The target was a bacterial cupin domain-containing protein.

Target sequence: MVIKELLEKLETSPIPVAGALHAGENFRVLVLAFKKGMILKEHKAHTPGKLTVVNGRVVYTEGEKKIPLSVYEHTDIPLGIPHTVEALEDSVCFLTQG

Starting antibody Fv, numbered sequentially along each chain: VH: QVQLVQSGAEVKKPGASVKVSCKAFGYISSADDAHWVRQAPGQGLEWVGWIFMFLDFTRYAQKFQGRVTMTRDTSISTAYMELSRLRSDDTAVYYCARFGFVGRKLRSSWGQGTMVTVSS VL: DIQMTQSPSSVSASVGDRVTIACQASQYIDDKLNWYQQRPGKAPQLLIYKASKLASGVPSRFSGSGSGTDFTLTINSLQPEDFATYYCQQDKELPLTFGGGTKLEIK

The two are predicted to dock like this:
């Protein structure tokens, strides 16, 4: 239900939506959902993580580094480094932390 | 089903800062965001900003940029809004709000509001 | 910023009446329009989202319509508990913006 609820919430949001799929004491899995062209503007992670594309296609940007990610591809998100995620298509991503 | 409980009313002098808390009790929607909205006495609603609880991502209305900071402590399910360099026209009730689904229909949950009065 | 204009600013009506409140956006917002009800002394509550969808727990006497720039909230068969102020709000782009409100008073 989490992913379906977030996709519905995305229809009432001007920016990407996020929500918790699962969490334990030392880990968390977030779902991120985007409409084509949406940008999760520059921000920093306070916990190291891995971004995985489950559906669609995004570009991860970290300074000068741009990493296009299509379905089932992933990248590490380092602690404390500013980054941006832009959806090239309607997209769903998992962000694992911990 | 979620209840949002905010910290109590505050009286401040111009130039001071205020930090309002908003603690969630009960089931919280899978959606990760919380909003802050204010209402000056006898006036309409004004969006202050948006914070994601786990993603640690914020966006503020331009008029508050540089004076507002939104934070959270996920271990106690609490969101915070701090407004600095207060002036008399910051006098308002400040609400936190979260949105989730009951079945297939969206529902809002709002805190009771925190009155912030700025007077000399 | 997208400006939201509500009309009328206030309306007086009797229990059982049909009331219509208008909201106009300064630019195209598709169906990205929400309605809130705020009873005196209380926090707002979501009434309608995506122009026409009823929020959870909202009676069917409330309905929303419109798209683009012009939107309408309709209350059929007004009840005493509907005495409140109603706000429209767009979520097409940031910053989120509200209309000025329409105060519904019972005659």
């Amino acid at each position: 239900m989490v992913i379906k609820e977030l996709l519905e919430k995305l229809e009432t949001s001007p920016i990407p939506v996020a929500g918790a799929l699962h969490a334990g004491e030392n880990f968390r899995v977030l779902v991120l959902a985007f409409k084509k062209g949406m940008i999760l503007k520059e921000h920093k992670a306070h916990t190291p993580g891995k971004l995985t594309v489950v559906n669609g296609r995004v570009v991860y940007t970290e300074g000068e580094k741009k990493i296009p990610l299509s379905v089932y591809e992933h990248t590490d998100i380092p602690l404390g480094i500013p980054h941006t995620v832009e959806a090239l298509e309607d997209s769903v991503c998992f962000l694992t932390q911990g | 089903q979620v209840q949002l409980v905010q910290s109590g009313a505050e009286v401040k002098k111009p130039g001071a800062s205020v930090k309002v808390s908003c603690k969630a009790f009960g089931y919280i929607s899978s959606a990760d965001d919380a909003h802050w909205v204010r209402q000056a006495p006898g006036q309409g609603l004004e969006w202050v900003g948006w914070i994601f609880m786990f993603l640690d991502f914020t966006r503020y209305a331009q008029k508050f940029q540089g004076r507002v900071t939104m934070t959270r402590d996920t271990s106690i399910s609490t969101a915070y809004m701090e407004l600095s360099r207060l002036r008399s026209d910051d006098t308002a009730v400040y609400y936190c709000a979260r949105f989730g689904f009951v079945g297939r229909k969206l529902r809002s949950s709002w805190g009771q509001g925190t009155m912030v009065t700025v007077s000399s | 910023d997208i400006q939201m204009t509500q009309s009328p600013s206030s309306v007086s009506a009797s229990v059982g009446d049909r009331v219509t409140i208008a909201c106009q956006a300064s630019q195209y917002i598709d169906d990205k329009l929400n309605w809130y009800q705020q009873r005196p002394g209380k926090a707002p509550q979501l009434l309608i989202y995506k122009a026409s969808k009823l929020a959870s727990g909202v009676p069917s006497r409330f309905s929303g319509s419109g798209s683009g720039t012009d939107f309408t909230l309709t209350i059929n068969s007004l009840q005493p508990e509907d005495f409140a102020t109603y706000y429209c709000q767009q979520d097409k782009e940031l910053p989120l913006t509200f209309g000025g409100g329409t105060k519904l008073e019972i005659k």

All structures and binding outcomes came from computed predictions, not measurements.

## Step 1: Heavy-chain Phe57

Heavy-chain phenylalanine 57 was changed to tryptophan, with little effect on predicted binding. In CDR-H2, phenylalanine lay against target Leu40, Lys41 and His43. Tryptophan also reached Ile15 and Pro16 and hydrogen-bonded to the Lys41 backbone, but without evident benefit. The starting design remained the template, the best so far.

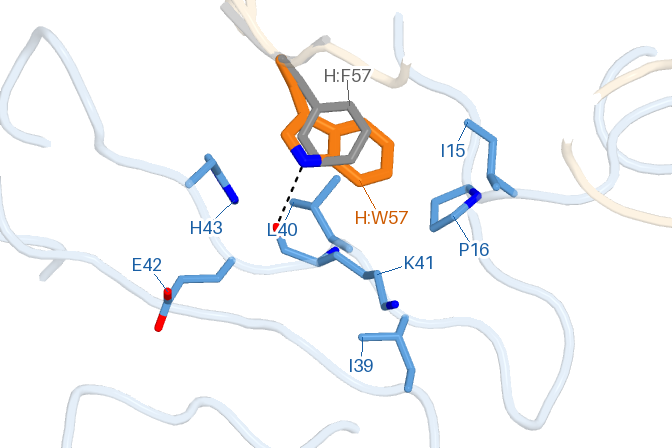
Heavy-chain phenylalanine 57 (gray) to tryptophan (orange), with target residues including Ile15, Pro16, Leu40, Lys41 and His43 (blue). The close-ups each come from a single predicted structure, whose polar contacts are dashed; the description keeps to bonds found in a majority of the models.

## Step 2: Light-chain Lys50 and Asp91

When light-chain lysine 50 to glutamate and aspartate 91 to glutamate were introduced, predicted binding weakened sharply. Lys50 had formed a salt bridge with target Glu11, and Asp91 had contacted target Thr12. The variant could not be modelled reliably, though repulsion from Glu11 was a plausible contributor.

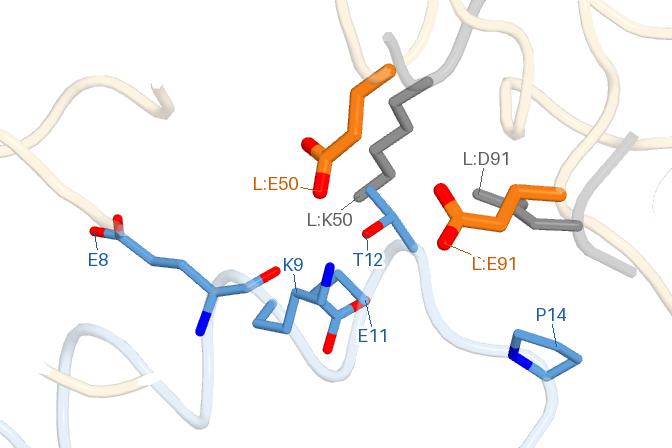
Light-chain lysine 50 and aspartate 91 each to glutamate, with target Glu11 and Thr12.

## Step 3: Heavy-chain Ser30, light-chain Tyr49

Heavy-chain serine 30 to aspartate with light-chain tyrosine 49 to threonine seemed to hurt predicted binding badly. The CDR-H1 serine had hydrogen-bonded to target Glu5, while the framework tyrosine grazed target Thr12. Aspartate may have repelled Glu5, but no dependable structure emerged.

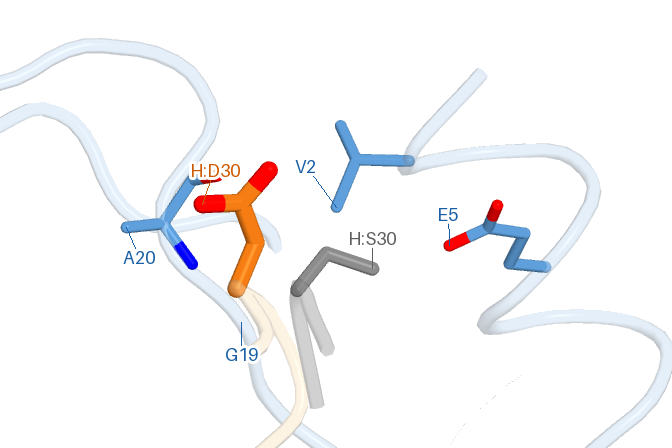
Heavy-chain serine 30 to aspartate, with target Val2, Glu5 and Ala20.

## Step 4: Light-chain Tyr49 and Asp91

With light-chain tyrosine 49 to leucine and aspartate 91 to arginine, the binder's predicted hold tightened. Leucine made no consistent contact, while the CDR-L3 arginine kept contact with target Thr12 and added a hydrogen bond to its backbone. That bond may have helped offset a lost salt bridge between heavy-chain Arg104 and target Glu8. Both swaps entered the template.

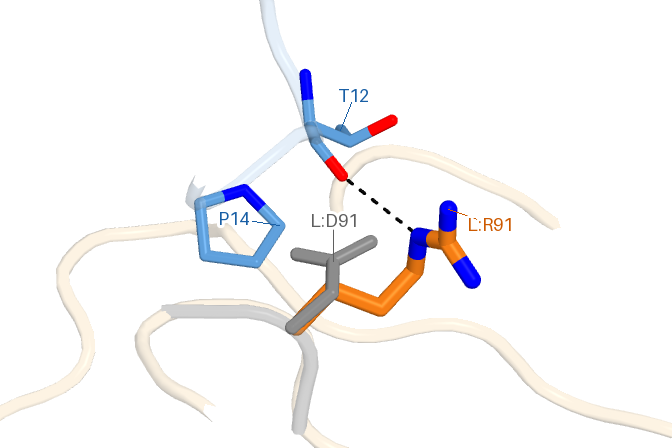
Light-chain aspartate 91 to arginine, with target Thr12 and Pro14.

## Step 5: Heavy-chain Leu55 and Phe101

Grafting heavy-chain leucine 55 to aspartate and phenylalanine 101 to methionine onto the template loosened its modelled grip. Position 55 lost its packing against target Leu30, Leu32 and Leu40, a nonpolar patch probably ill suited to a carboxylate. In CDR-H3, methionine still met target Glu5 and Glu8 but lost Lys9.

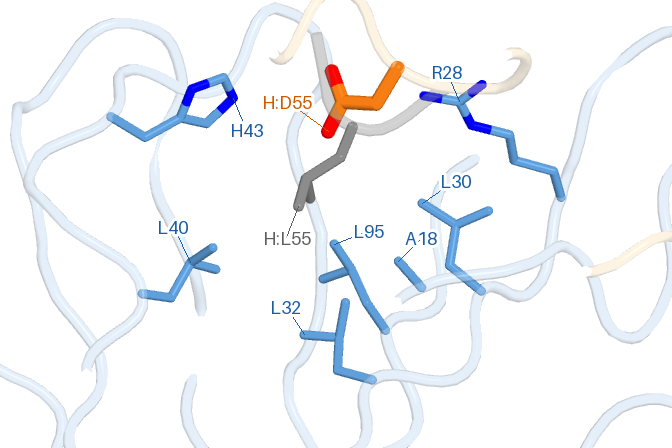
Heavy-chain leucine 55 to aspartate, with target Leu30, Leu32 and Leu40.

## Step 6: Heavy-chain Ser30

After heavy-chain serine 30 to asparagine, the complex was predicted to form about as readily. Both residues touched target Val2 and made a main-chain hydrogen bond with target Ala20, which needs no particular side chain. The template kept serine.

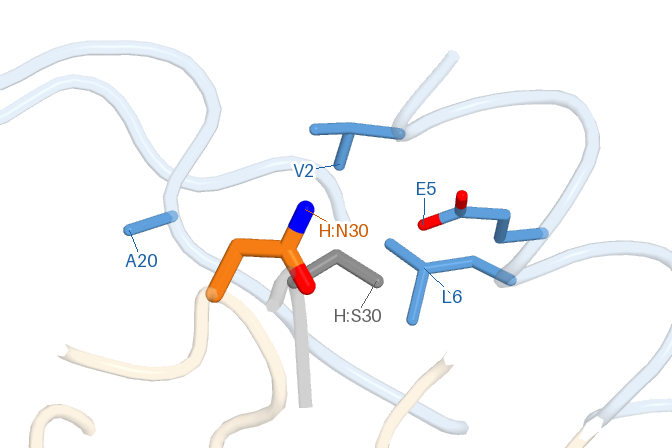
Heavy-chain serine 30 to asparagine, with target Val2 and Ala20.

## Step 7: Heavy-chain Leu55 and Phe101

Heavy-chain leucine 55 was changed to valine and phenylalanine 101 to asparagine, and predicted binding declined steeply. No trustworthy model of the complex resulted. The smaller side chains may have reduced packing against the target's leucine patch and its Glu5–Lys9 helical stretch, respectively.

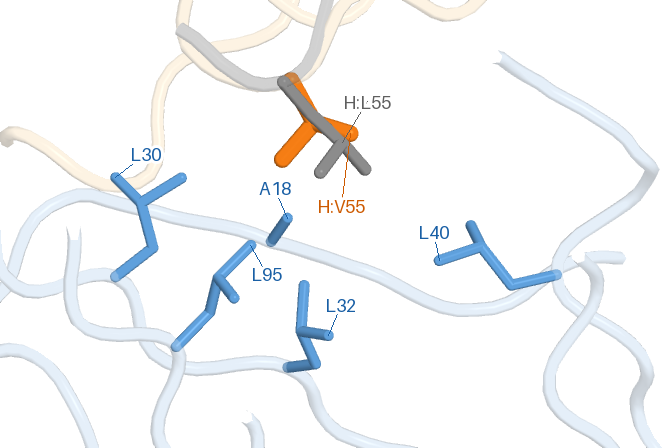
Heavy-chain leucine 55 to valine, with target Leu30, Leu32 and Leu40.

## Step 8: Heavy-chain Phe52

When heavy-chain phenylalanine 52 to histidine was introduced, predicted binding weakened. This CDR-H2 position traded packing against target Ile15 for a hydrogen bond to the target's Pro16 backbone, and heavy-chain Asp32 lost its main-chain bond with target Ala18. A nonpolar ring apparently suited this surface better.

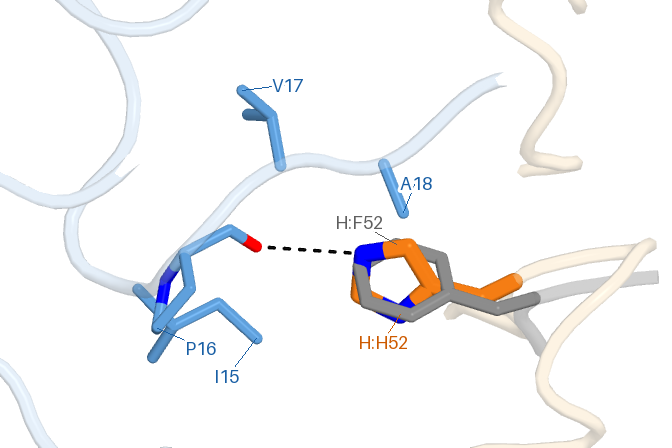
Heavy-chain phenylalanine 52 to histidine, with target Ile15, Pro16 and Ala18.

## Step 9: Heavy-chain Arg59 and Phe99

Heavy-chain arginine 59 to lysine with phenylalanine 99 to asparagine seemed to hurt predicted binding severely. Lysine lost arginine's contact with target Ile15 while remaining near the like-charged target Lys41. Position 99 kept its backbone hydrogen bond to target Lys9. Heavy-chain Asp32 and Phe54 also lost contacts with target Ala18 and Arg28, respectively, suggesting a wider disturbance.

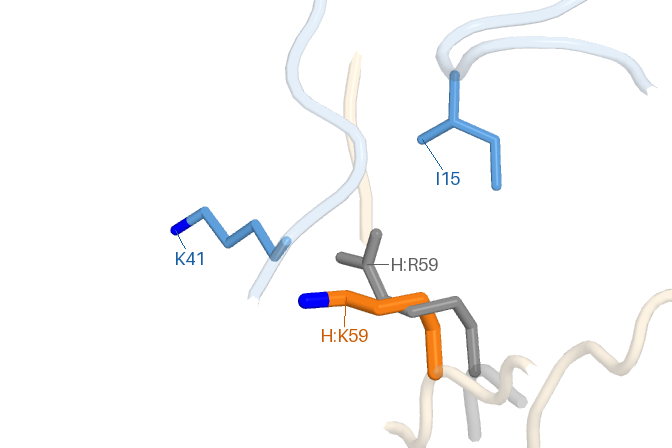
Heavy-chain arginine 59 to lysine, with target Ile15 and Lys41.

## Step 10: Heavy-chain Phe57

With heavy-chain phenylalanine 57 to valine, the predicted hold tightened. Valine retained target Leu40 and His43 but gave up Lys41, which now hydrogen-bonded to the backbone of heavy-chain Thr58. Heavy-chain Phe52 also regained target Ala18. The smaller residue may have let the loop settle better than either aromatic did, and it joined the template.

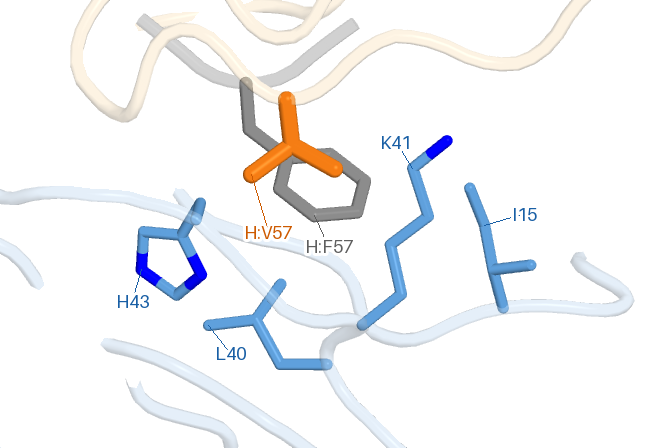
Heavy-chain phenylalanine 57 to valine, with target Leu40, Lys41 and His43.

## Step 11: Heavy-chain Asp56, light-chain Leu49

Adding heavy-chain aspartate 56 to serine and light-chain leucine 49 to tyrosine to the template loosened its computed grip. Neither outgoing residue had a persistent contact. Serine brushed target His46 and tyrosine hydrogen-bonded to target Glu8, while packing against target Lys9 and Glu11 was lost elsewhere. These contacts did not clearly explain the decline.

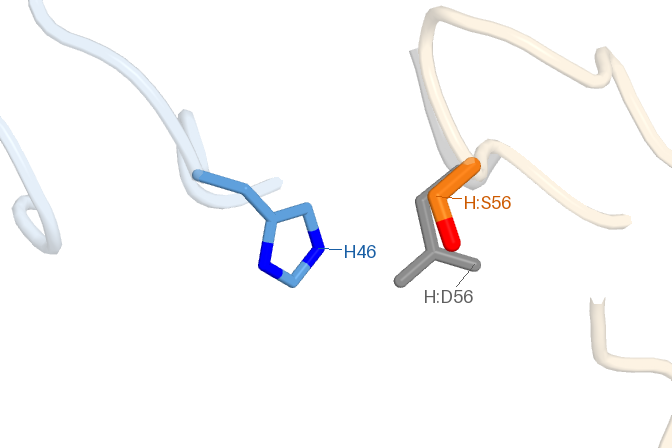
Heavy-chain aspartate 56 to serine, with target His46.

## Step 12: Heavy-chain Arg104, light-chain Arg91

After heavy-chain arginine 104 to isoleucine and light-chain arginine 91 to serine, the complex was expected to form less readily. Position 104 lost only marginal contacts with target Met1 and Glu8. Serine kept the hydrogen bond to target Thr12 but not the packing, so arginine's length may have mattered at position 91.

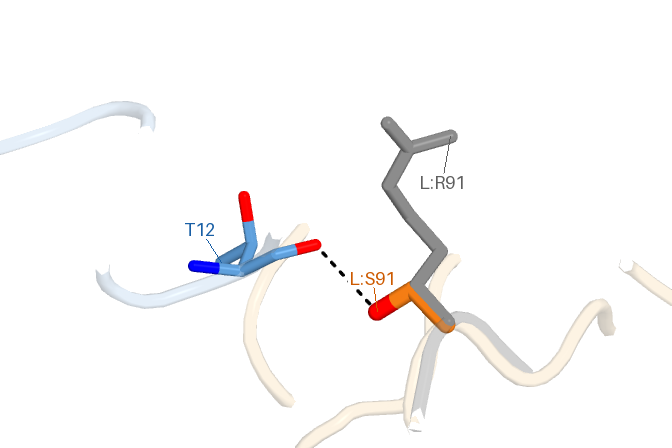
Light-chain arginine 91 to serine, with target Thr12.

## Step 13: Heavy-chain Ser30 and Asp32

Heavy-chain serine 30 was changed to phenylalanine and aspartate 32 to glutamine, giving a large predicted decline. Both positions had made little contact in the template. Phenylalanine now rested against target Val2 and Ala20, and glutamine skimmed Ala18 and Gly19. Contacts with target Lys9, Ile15 and Lys41 were lost elsewhere, perhaps because the added bulk shifted the binder.

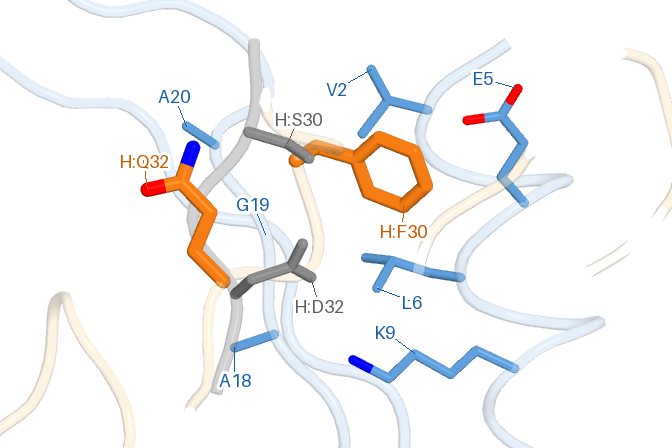
Heavy-chain serine 30 to phenylalanine and aspartate 32 to glutamine, with target Val2, Ala18, Gly19 and Ala20.

## Step 14: Light-chain Leu49

When light-chain leucine 49 to tyrosine was introduced alone, predicted binding stayed about the same, and the template was retained. Tyrosine again gained the bond to target Glu8, with the same packing losses elsewhere as in step 11. This pointed to heavy-chain Ser56 as the likelier liability there, and to light-chain Arg91 as the likelier benefit in step 4.

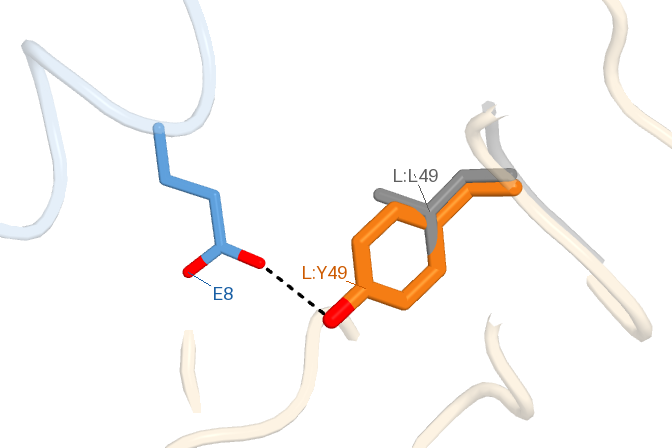
Light-chain leucine 49 to tyrosine, with target Glu8.

## Step 15: Heavy-chain Trp50, light-chain Leu49

Heavy-chain tryptophan 50 to valine with light-chain leucine 49 to tyrosine seemed to help predicted binding. Tryptophan had lain against target Pro14 and Ile15, whereas valine scarcely reached Ile15. Tyrosine bonded to target Glu8, and heavy-chain Ser29 and Ser30 gained hydrogen bonds with target Ala20 and Glu5, respectively. Since tyrosine alone was neutral, valine probably enabled the gain, perhaps by letting the binder reseat. Both swaps were kept.

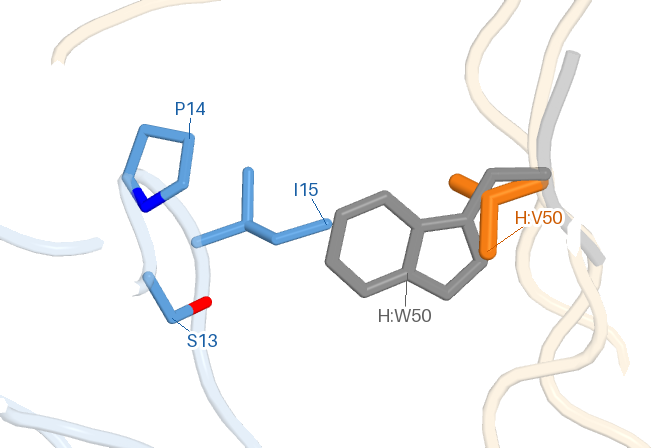
Heavy-chain tryptophan 50 to valine, with target Pro14 and Ile15.

## Step 16: Light-chain Leu96

With light-chain leucine 96 to isoleucine, the predicted hold was essentially unchanged. Either isomer gave CDR-L3 a nonpolar contact with target Pro14, and the template kept leucine.

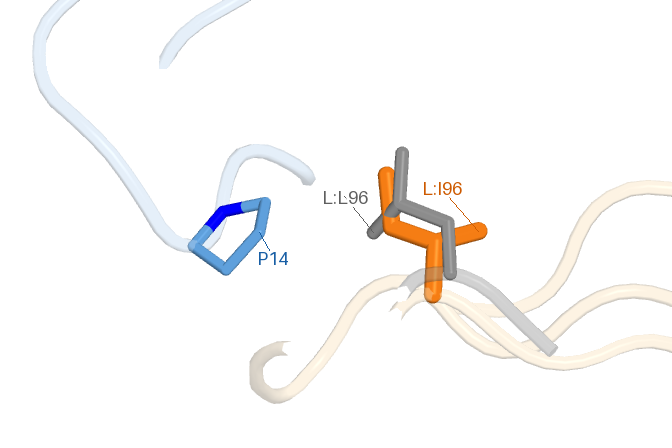
Light-chain leucine 96 to isoleucine, with target Pro14.

## The best design

The step 15 variant ranked highest, with a confidently modelled interface and far better predicted binding than the start. It differed by heavy-chain Val50 and Val57 and light-chain Arg91.

Final sequence: VH: QVQLVQSGAEVKKPGASVKVSCKAFGYISSADDAHWVRQAPGQGLEWVGVIFMFLDVTRYAQKFQGRVTMTRDTSISTAYMELSRLRSDDTAVYYCARFGFVGRKLRSSWGQGTMVTVSS VL: DIQMTQSPSSVSASVGDRVTIACQASQYIDDKLNWYQQRPGKAPQLLIYKASKLASGVPSRFSGSGSGTDFTLTINSLQPEDFATYYCQQRKELPLTFGGGTKLEIK

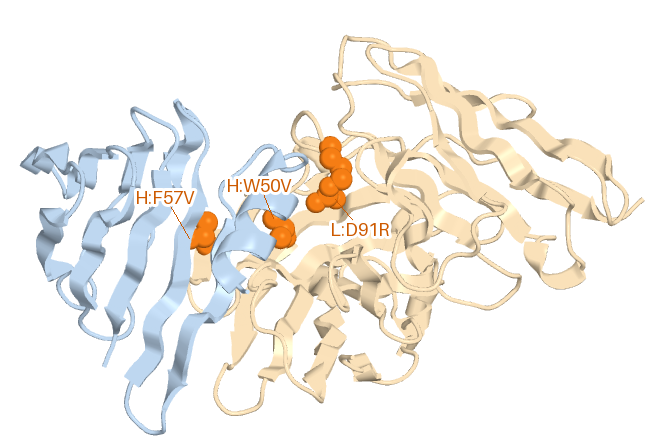
The final complex, with the target pale blue, the binder pale orange and side chains differing from the start as orange spheres.

## What the predictions favored

On the heavy chain, the predictions favored nonpolar CDR-H2 side chains: Phe52 against target Ile15, and Phe54 and Leu55 at the leucine patch. Compact valines at 50 and 57 fared better than aromatics. Heavy-chain Ser30, Asp33 and Phe101 engaged the target helix around Glu5 and Lys9, the CDR-H1 backbone paired with target Ala18 and Ala20, and heavy-chain Asp56 bonded to target His46.

On the light chain, the favored design placed Arg91 at target Thr12, positive Lys50 and Lys53 opposite target Glu11 and Glu8, and aliphatic residues at 94 and 96 against target Pro14.

The predictions disfavored histidine at heavy-chain 52. Paired swaps argued less directly against acids facing target Glu5 or Glu11, bulk in CDR-H1, smaller or polar residues at heavy-chain 55 and 101, and replacing heavy-chain Asp56, Arg59 or Phe99.